# Sequence changes in a minibinder against UPF0398 protein stu0232

The target is UPF0398 protein stu0232 from Streptococcus thermophilus.

Target sequence: MTSLLITGYKSFELGVFKDKDPKVNIIKKAIKRDLKRFLDEGVDWMIFTGNLGFEFWALEVAKELQKDYPLRLATLFPFKTHGQNWSEANQEKLAAFKQVDFVKYSFPAYQSPAQFKQFNQFLIDNTDQAYLFYEPENETNLKYFYNMIIAASDYPLFRLTFDDLNEVMSE

Starting binder sequence: SDEMLKEIGQAVKNQFIEYIEDLKEAGVLEDDDDDDEESERQVYKFRNKYFRKAKKAAKKIAKKHGEKFDMDEDFNLIFEYYFN

Predicted complex (target, then binder):
């Protein structure tokens, strides 16, 4: 069993406000190239956290790849109440995160910010490596989790970068 | 305290609900071929509005309880969770 944690920038951080934005196809092409490499190297579990943006597009690609690879999908949510007040369209995306091989909730509901930190540490402790769409020079609030990941001992991190997207676009 | 932290979380959640209603009223959540720049501007505008309102509410709640609250990392963790 070799697991890959997948997360990254949210849609608005990438300037994506509509599902039909042409950037989405470029990002998904890059995701597919990278996920195939992980599968070829022996990854058999991909782990999501239920975030919109990169993570959702990666889920869509992973579900397509699951048809052709011995791949299982999991979503580890911080709370049972995750996404409860999202828009109708985003509730459909939440449903897609639940239509996977394994679902776990760390807590019943929000009580304090400490739960987010505990959840992030749980993700690192229970996966073998991470695949992120994040650049430290293009900082967002993902920096807090990024800093935990790079501080973790023996926890490989693989990043999708904007240069990678440029390469995919040039193909 | 646990009570203060729960109140702050609820205040951020309430601001998210209002944010979604404002996006809907502005037509931003509709599929629109002609105005992606205006939709982007409205999303950013409303998100900034509710960030400021949520942060102000969190400060007011912390003052009411007479307690310190981390207005940087902890507030941003709560805000980014609800405003996903």
């Amino acid at each position: 069993m070799t697991s890959l944690l997948i997360t990254g920038y949210k849609s608005f951080e990438l300037g994506v406000f509509k599902d039909k934005d042409p950037k989405v196809n470029i990002i998904k092409k890059a995701i597919k190239r990278d996920l195939k490499r992980f599968l070829d190297e022996g990854v058999d579990w991909m782990i999501f956290t239920g975030n919109l943006g990169f993570e959702f597009w990666a889920l869509e690609v992973a579900k397509e790849l699951q048809k052709d690879y011995p791949l299982r999908l999991a979503t580890l949510f911080p709370f049972k109440t995750h996404g409860q007040n999202w828009s109708e369209a985003n509730q459909e995306k939440l449903a897609a995160f639940k239509q996977v091989d394994f679902v776990k909730y760390s807590f019943p509901a929000y009580q304090s910010p400490a739960q987010f930190k505990q959840f992030n540490q749980f993700l690192i402790d229970n996966t073998d490596q991470a695949y992120l769409f994040y650049e430290p020079e293009n900082e967002t609030n993902l920096k807090y989790f990024y800093n935990m990941i790079i501080a973790a001992s023996d926890y490989p991190l693989f990043r999708l970068t904007f240069d990678d997207l440029n390469e995919v676009m040039s193909e | 305290s646990d009570e203060m932290l729960k109140e702050i979380g609820q205040a951020v959640k309430n601001q998210f609900i209002e944010y979604i209603e404002d996006l809907k009223e502005a037509g931003v959540l509709e599929d629109d071929d002609d105005d992606d720049e205006e939709s982007e501007r409205q999303v950013y505008k409303f998100r900034n509005k509710y960030f400021r309102k949520a942060k102000k509410a969190a400060k007011k709640i912390a003052k009411k309880h007479g307690e310190k609250f981390d207005m940087d990392e902890d507030f941003n963790l709560i805000f980014e969770y609800y405003f996903n």

Every structure and every effect on binding described here is computed, not measured.

(1) Is R47W/N76Y/I78M/N84Y expected to keep, gain or lose binding? Result: it is likely to lose a great deal. In the starting binder, Arg47 rests on target Phe12 and Ile78 on target Tyr110 and Pro113. Binder Asn76 hydrogen bonds to target Asn141, and binder Asn84 to target Asn51 and the Leu52 backbone. Three new aromatic rings may crowd these sites, but the candidate has no reliable modelled position, and no single change can be blamed. The parent sequence, meaning the best design so far, remains the starting binder.

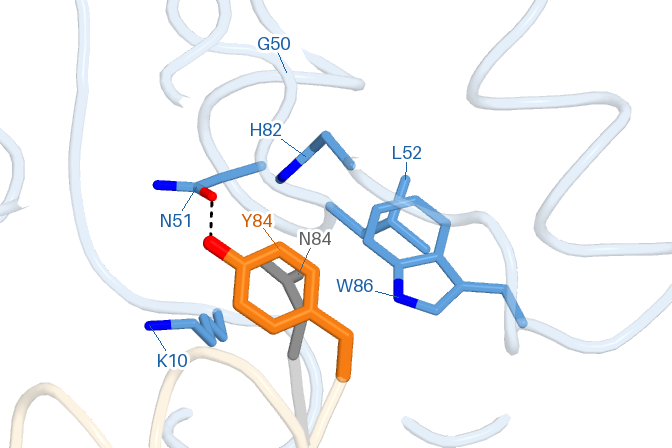
N84Y near target Lys10, Asn51, Leu52 and Trp86, with the old side chain in gray, the new one in orange and target residues in blue. The close-ups each come from a single predicted structure, whose polar contacts are dashed; only those that persist from model to model count as bonds in the text.

(2) Would G9L/S39D/Y82T/N84L make a stronger or weaker predicted binder? Result: much weaker in the prediction, so the changes are dropped. In the parent sequence, Gly9 only grazes target Tyr110, Ser39 target Lys18, and Tyr82 target Trp86 and Tyr110. Leucine might need room that glycine does not, or threonine might leave a gap in place of the ring. With no dependable complex to inspect, both ideas remain guesses.

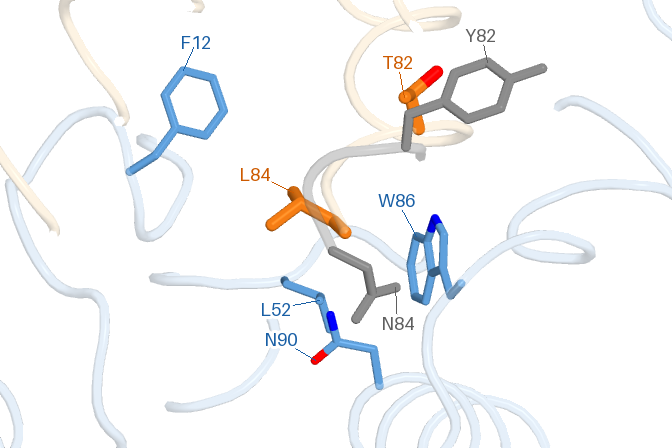
N84L and Y82T near target Phe12, Leu52, Trp86 and Asn90, with the old binder overlaid on the new pose.

(3) Suppose E40Y is present. Does predicted binding suffer? Result: yes, it is computed to be far poorer, and the parent sequence stays. Glu40, on the binder's second helix, lies against target Phe17. Tyrosine touches both Phe17 and Lys18 and hydrogen bonds to their backbone, but the binder shifts, and its Leu5 loses hold of target Tyr110, Ser112 and Pro113. The ring appears to gain local contacts at the expense of the fit elsewhere.

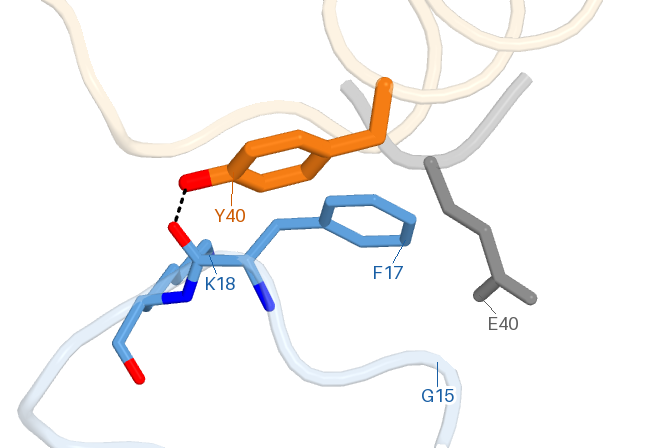
E40Y beside target Gly15, Phe17 and Lys18.

(4) Does K6Y/I20N/D72M/E73M improve predicted binding? Result: no, it is a large predicted regression and is set aside. In the parent sequence, Lys6 leans on target Gln111, Ile20 has no consistent partner, Asp72 brushes target Tyr144, and Glu73 meets target Lys117 and Tyr144. Removing two acids near a target lysine could be costly, but the candidate's placement is too uncertain to show a cause.

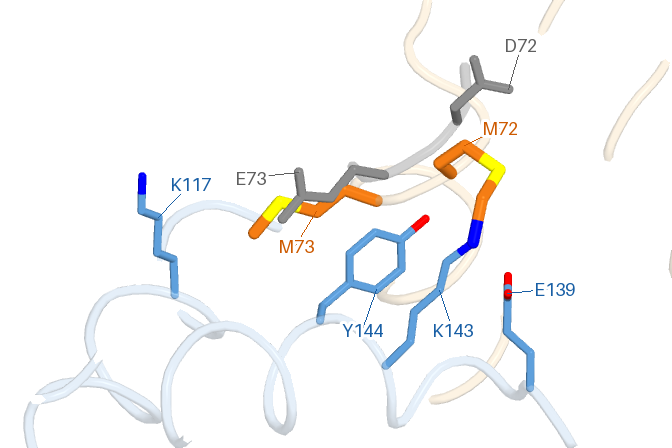
E73M and D72M near target Lys117, Glu139, Lys143 and Tyr144.

(5) Should we expect K13N/D32W/E73L/E80W to keep, gain or lose binding? Result: a heavy loss is predicted, so none of these changes is kept. Binder Lys13 and Asp32 have little or no contact beforehand, whereas Glu80 forms a salt bridge with target Lys10 and a hydrogen bond with target Asn141. Tryptophan cannot supply that charge, and E73L removes another acid near target Lys117. These are plausible causes, though the changes come together and yield no trustworthy binding geometry.

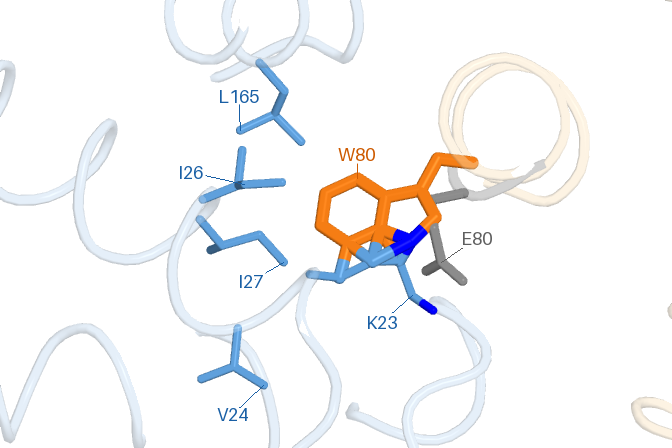
E80W with target Lys23, Val24, Ile26, Ile27 and Leu165, with the old binder overlaid on the new pose.

(6) If E73Q is made, is the modelled binder stronger or weaker? Result: predicted to be weaker, so Glu73 stays. On the binder's third helix, glutamine still sits against target Lys117 and Tyr144, while the binder's acidic loop rearranges around target Lys18. Glutamine has nearly the shape of glutamate without its charge, which suggests that a negative charge near Lys117 is useful.

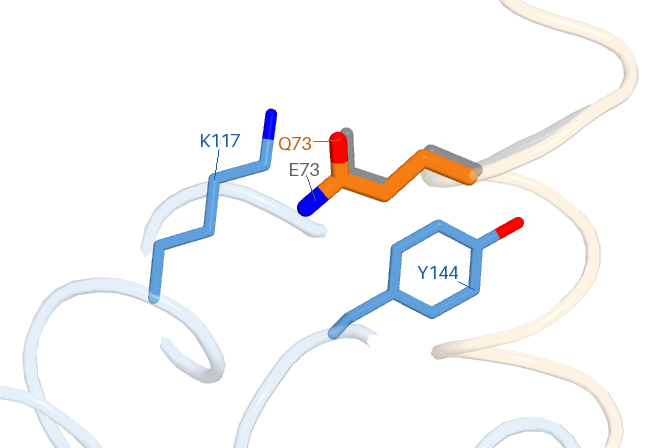
E73Q beside target Lys117 and Tyr144.

(7) Suppose the binder carries Y81W. Is it expected to bind more poorly? Result: yes, poorer binding is predicted, and the change is dropped. Binder Tyr81 nestles among target Pro78, Phe79, His82 and Phe116, hydrogen bonding to His82. Tryptophan keeps that bond but trades Pro78 for target Tyr110, and nearby binder Asn84 loses its contacts with target Lys10 and Asn51. The larger ring seems to fit this largely aromatic site less well.

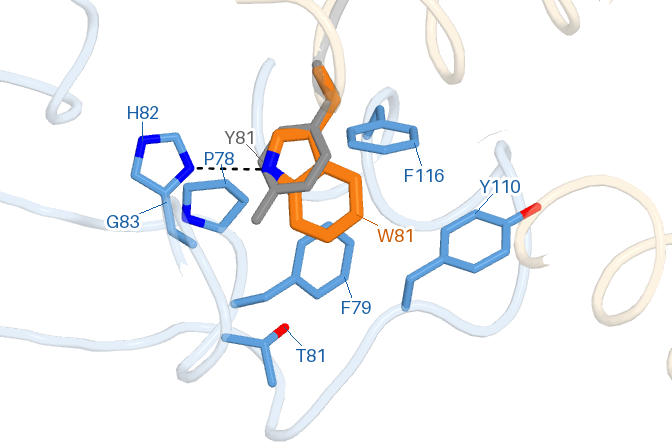
Y81W among target Pro78, Phe79, His82, Tyr110 and Phe116.

(8) Is Y81V an improvement in modelled binding? Result: no, a severe regression is predicted, and Tyr81 remains. The candidate finds no convincing place on the target. Valine is short, has no group to hydrogen bond with target His82, and probably cannot fill the space between target Phe79 and Phe116. Together with the tryptophan candidate, this suggests that the site is sensitive to size in both directions.

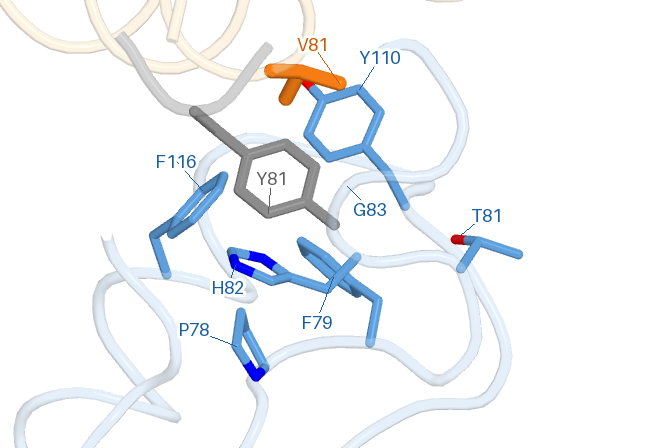
Y81V among target Pro78, Phe79, His82 and Phe116.

(9) Is E80D likely to keep, gain or lose binding? Result: a large gain is predicted, and E80D enters the parent sequence. Aspartate retains the salt bridge and backbone hydrogen bond to target Lys10, and remains near the like-charged target Glu13. It still touches target Asn141 but no longer hydrogen bonds to it, while binder Asn76 moves its own hydrogen bond from Asn141 to target Tyr144. An acid shorter by one carbon may let the third helix settle better, although the contacts do not fully explain so large a gain.

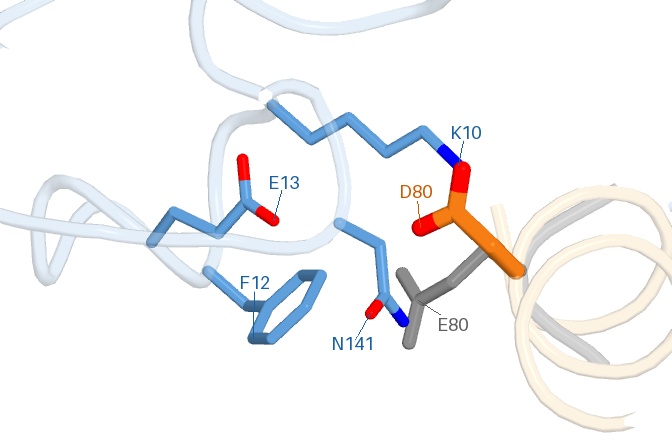
E80D near target Lys10, Phe12, Glu13 and Asn141.

(10) With Y44K, would you expect a stronger or weaker binder? Result: neither; predicted binding is comparable, and the parent sequence stands. Tyr44, on the binder's second helix, hydrogen bonds to the backbone of target Phe12 and rests on target Phe17. Lysine makes no lasting contact. New contacts from binder Asp31 to target Lys18 and Asp19 may compensate, or the tyrosine may simply contribute little.

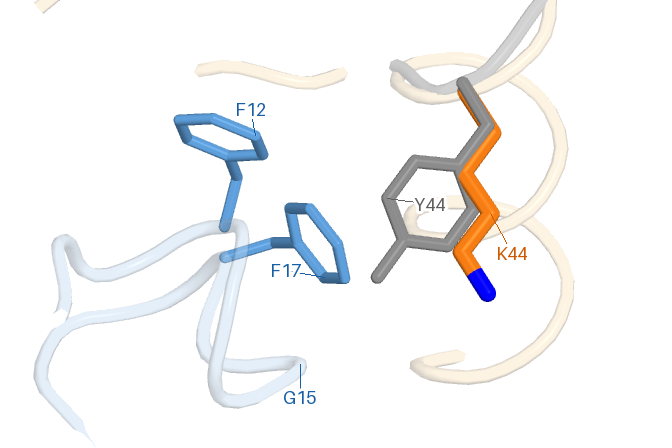
Y44K near target Phe12, Gly15 and Phe17.

(11) Suppose K6W is introduced. Does modelled binding get poorer? Result: no, it is predicted to be slightly better, and K6W is carried forward. Like lysine, tryptophan on the binder's first helix lies against target Gln111, but now the two backbones also share a hydrogen bond. Binder Lys13 gains contact with target Asn85 as well. Since the new bond involves no side chain, the ring may help indirectly by adjusting how the helix sits.

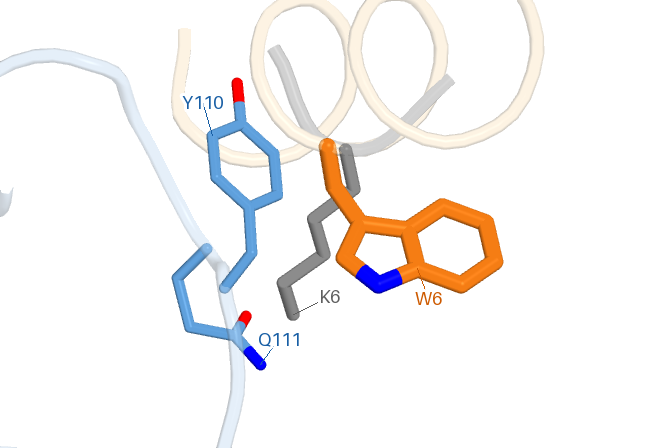
K6W beside target Tyr110 and Gln111.

(12) Does L5Y improve the computed binding? Result: no, it is predicted to be neither better nor worse, so the parent sequence is unchanged. Both residues make a backbone hydrogen bond to target Tyr110 and lie over target Ser112 and Pro113. Binder Asp34 adds a salt bridge to target Lys18 without evident benefit. Either large side chain seems able to cover this patch.

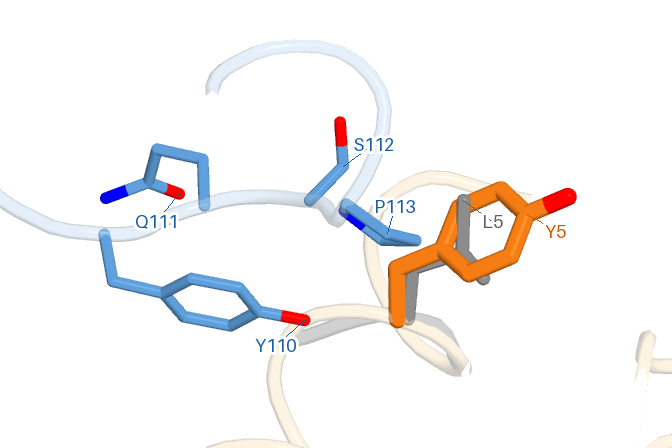
L5Y beside target Tyr110, Gln111, Ser112 and Pro113.

(13) Would you expect L5Y/I20Q/D36E/N84P to keep, gain or lose binding? Result: a slight gain is predicted, and all four changes join the parent sequence. Binder Tyr5 keeps leucine's contacts. Unlike isoleucine, Gln20 engages the target, hydrogen bonding to the backbone of its Asn85 and Ser87 and touching its Trp86. Binder Glu36 reaches target Phe17 and Lys18 and bonds to the Phe17 backbone, though like aspartate it lies near the acidic target Asp21. Binder Pro84 gives up asparagine's hydrogen bonds and rests on target Leu52 and Trp86. L5Y alone is about neutral, but the gain cannot be assigned to any one change.

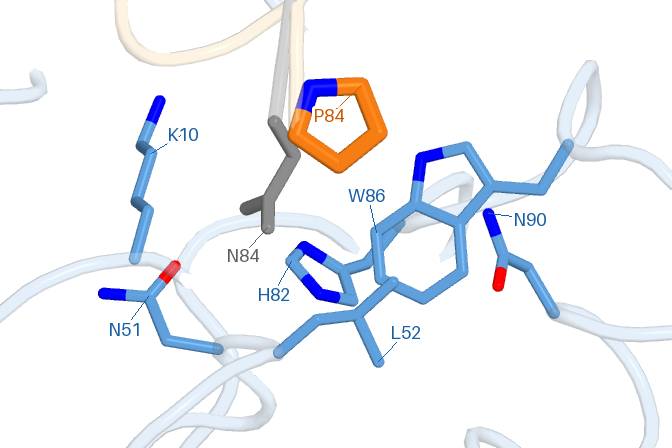
N84P near target Lys10, Asn51, Leu52 and Trp86.

(14) If F16V is made, is predicted binding stronger or weaker? Result: neither; it is computed to be about the same, and Phe16 is retained. The ring, on the binder's first helix, covers target Asn85 and Trp86, while the smaller valine has no regular partner. Binder Leu29 and Ser39 pick up contacts with target Phe17, which may offset this and a few losses elsewhere.

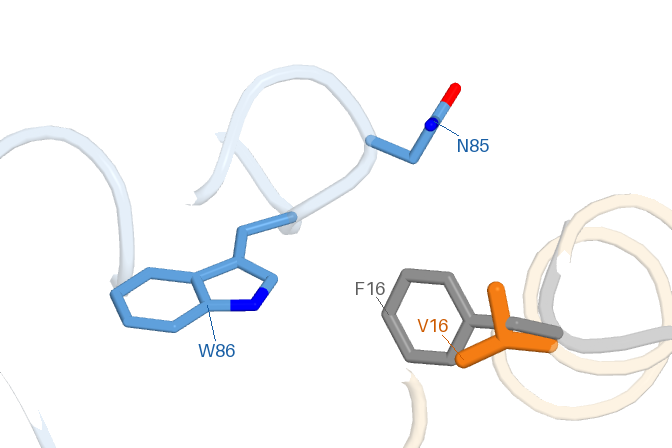
F16V beside target Asn85 and Trp86.

The best design overall is candidate 13, which carries L5Y/K6W/I20Q/D36E/E80D/N84P. It is predicted to bind far better than the starting binder, with a confidently modelled interface.

Final sequence: SDEMYWEIGQAVKNQFIEYQEDLKEAGVLEDDDDDEEESERQVYKFRNKYFRKAKKAAKKIAKKHGEKFDMDEDFNLIFDYYFP

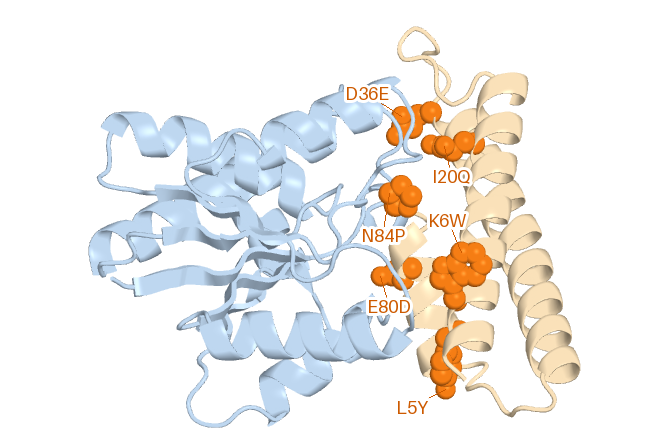
The final complex, with the target in pale blue, the binder in pale orange and side chains that differ from the start as orange spheres.

For this target, the predictions favor a closely fitted third helix above all. They prefer aspartate at binder position 80, facing target Lys10, and tyrosine at 81, among target Pro78, Phe79, His82 and Phe116. Glutamate beats glutamine at 73. Binder Asp74 pairs with target Lys117, and hydrophobic Leu77 and Ile78 cover target Phe116, although none of these three is tested alone.

Smaller predicted gains come from tryptophan at binder position 6, against target Gln111, and from the combination of binder Tyr5, Gln20, Glu36 and Pro84. Positions 5, 16 and 44 tolerate the substitutions tried. The predictions favor avoiding tryptophan or valine at 81, loss of the charge at 73, and tyrosine at 40, where added local contacts come with a shift of the whole binder.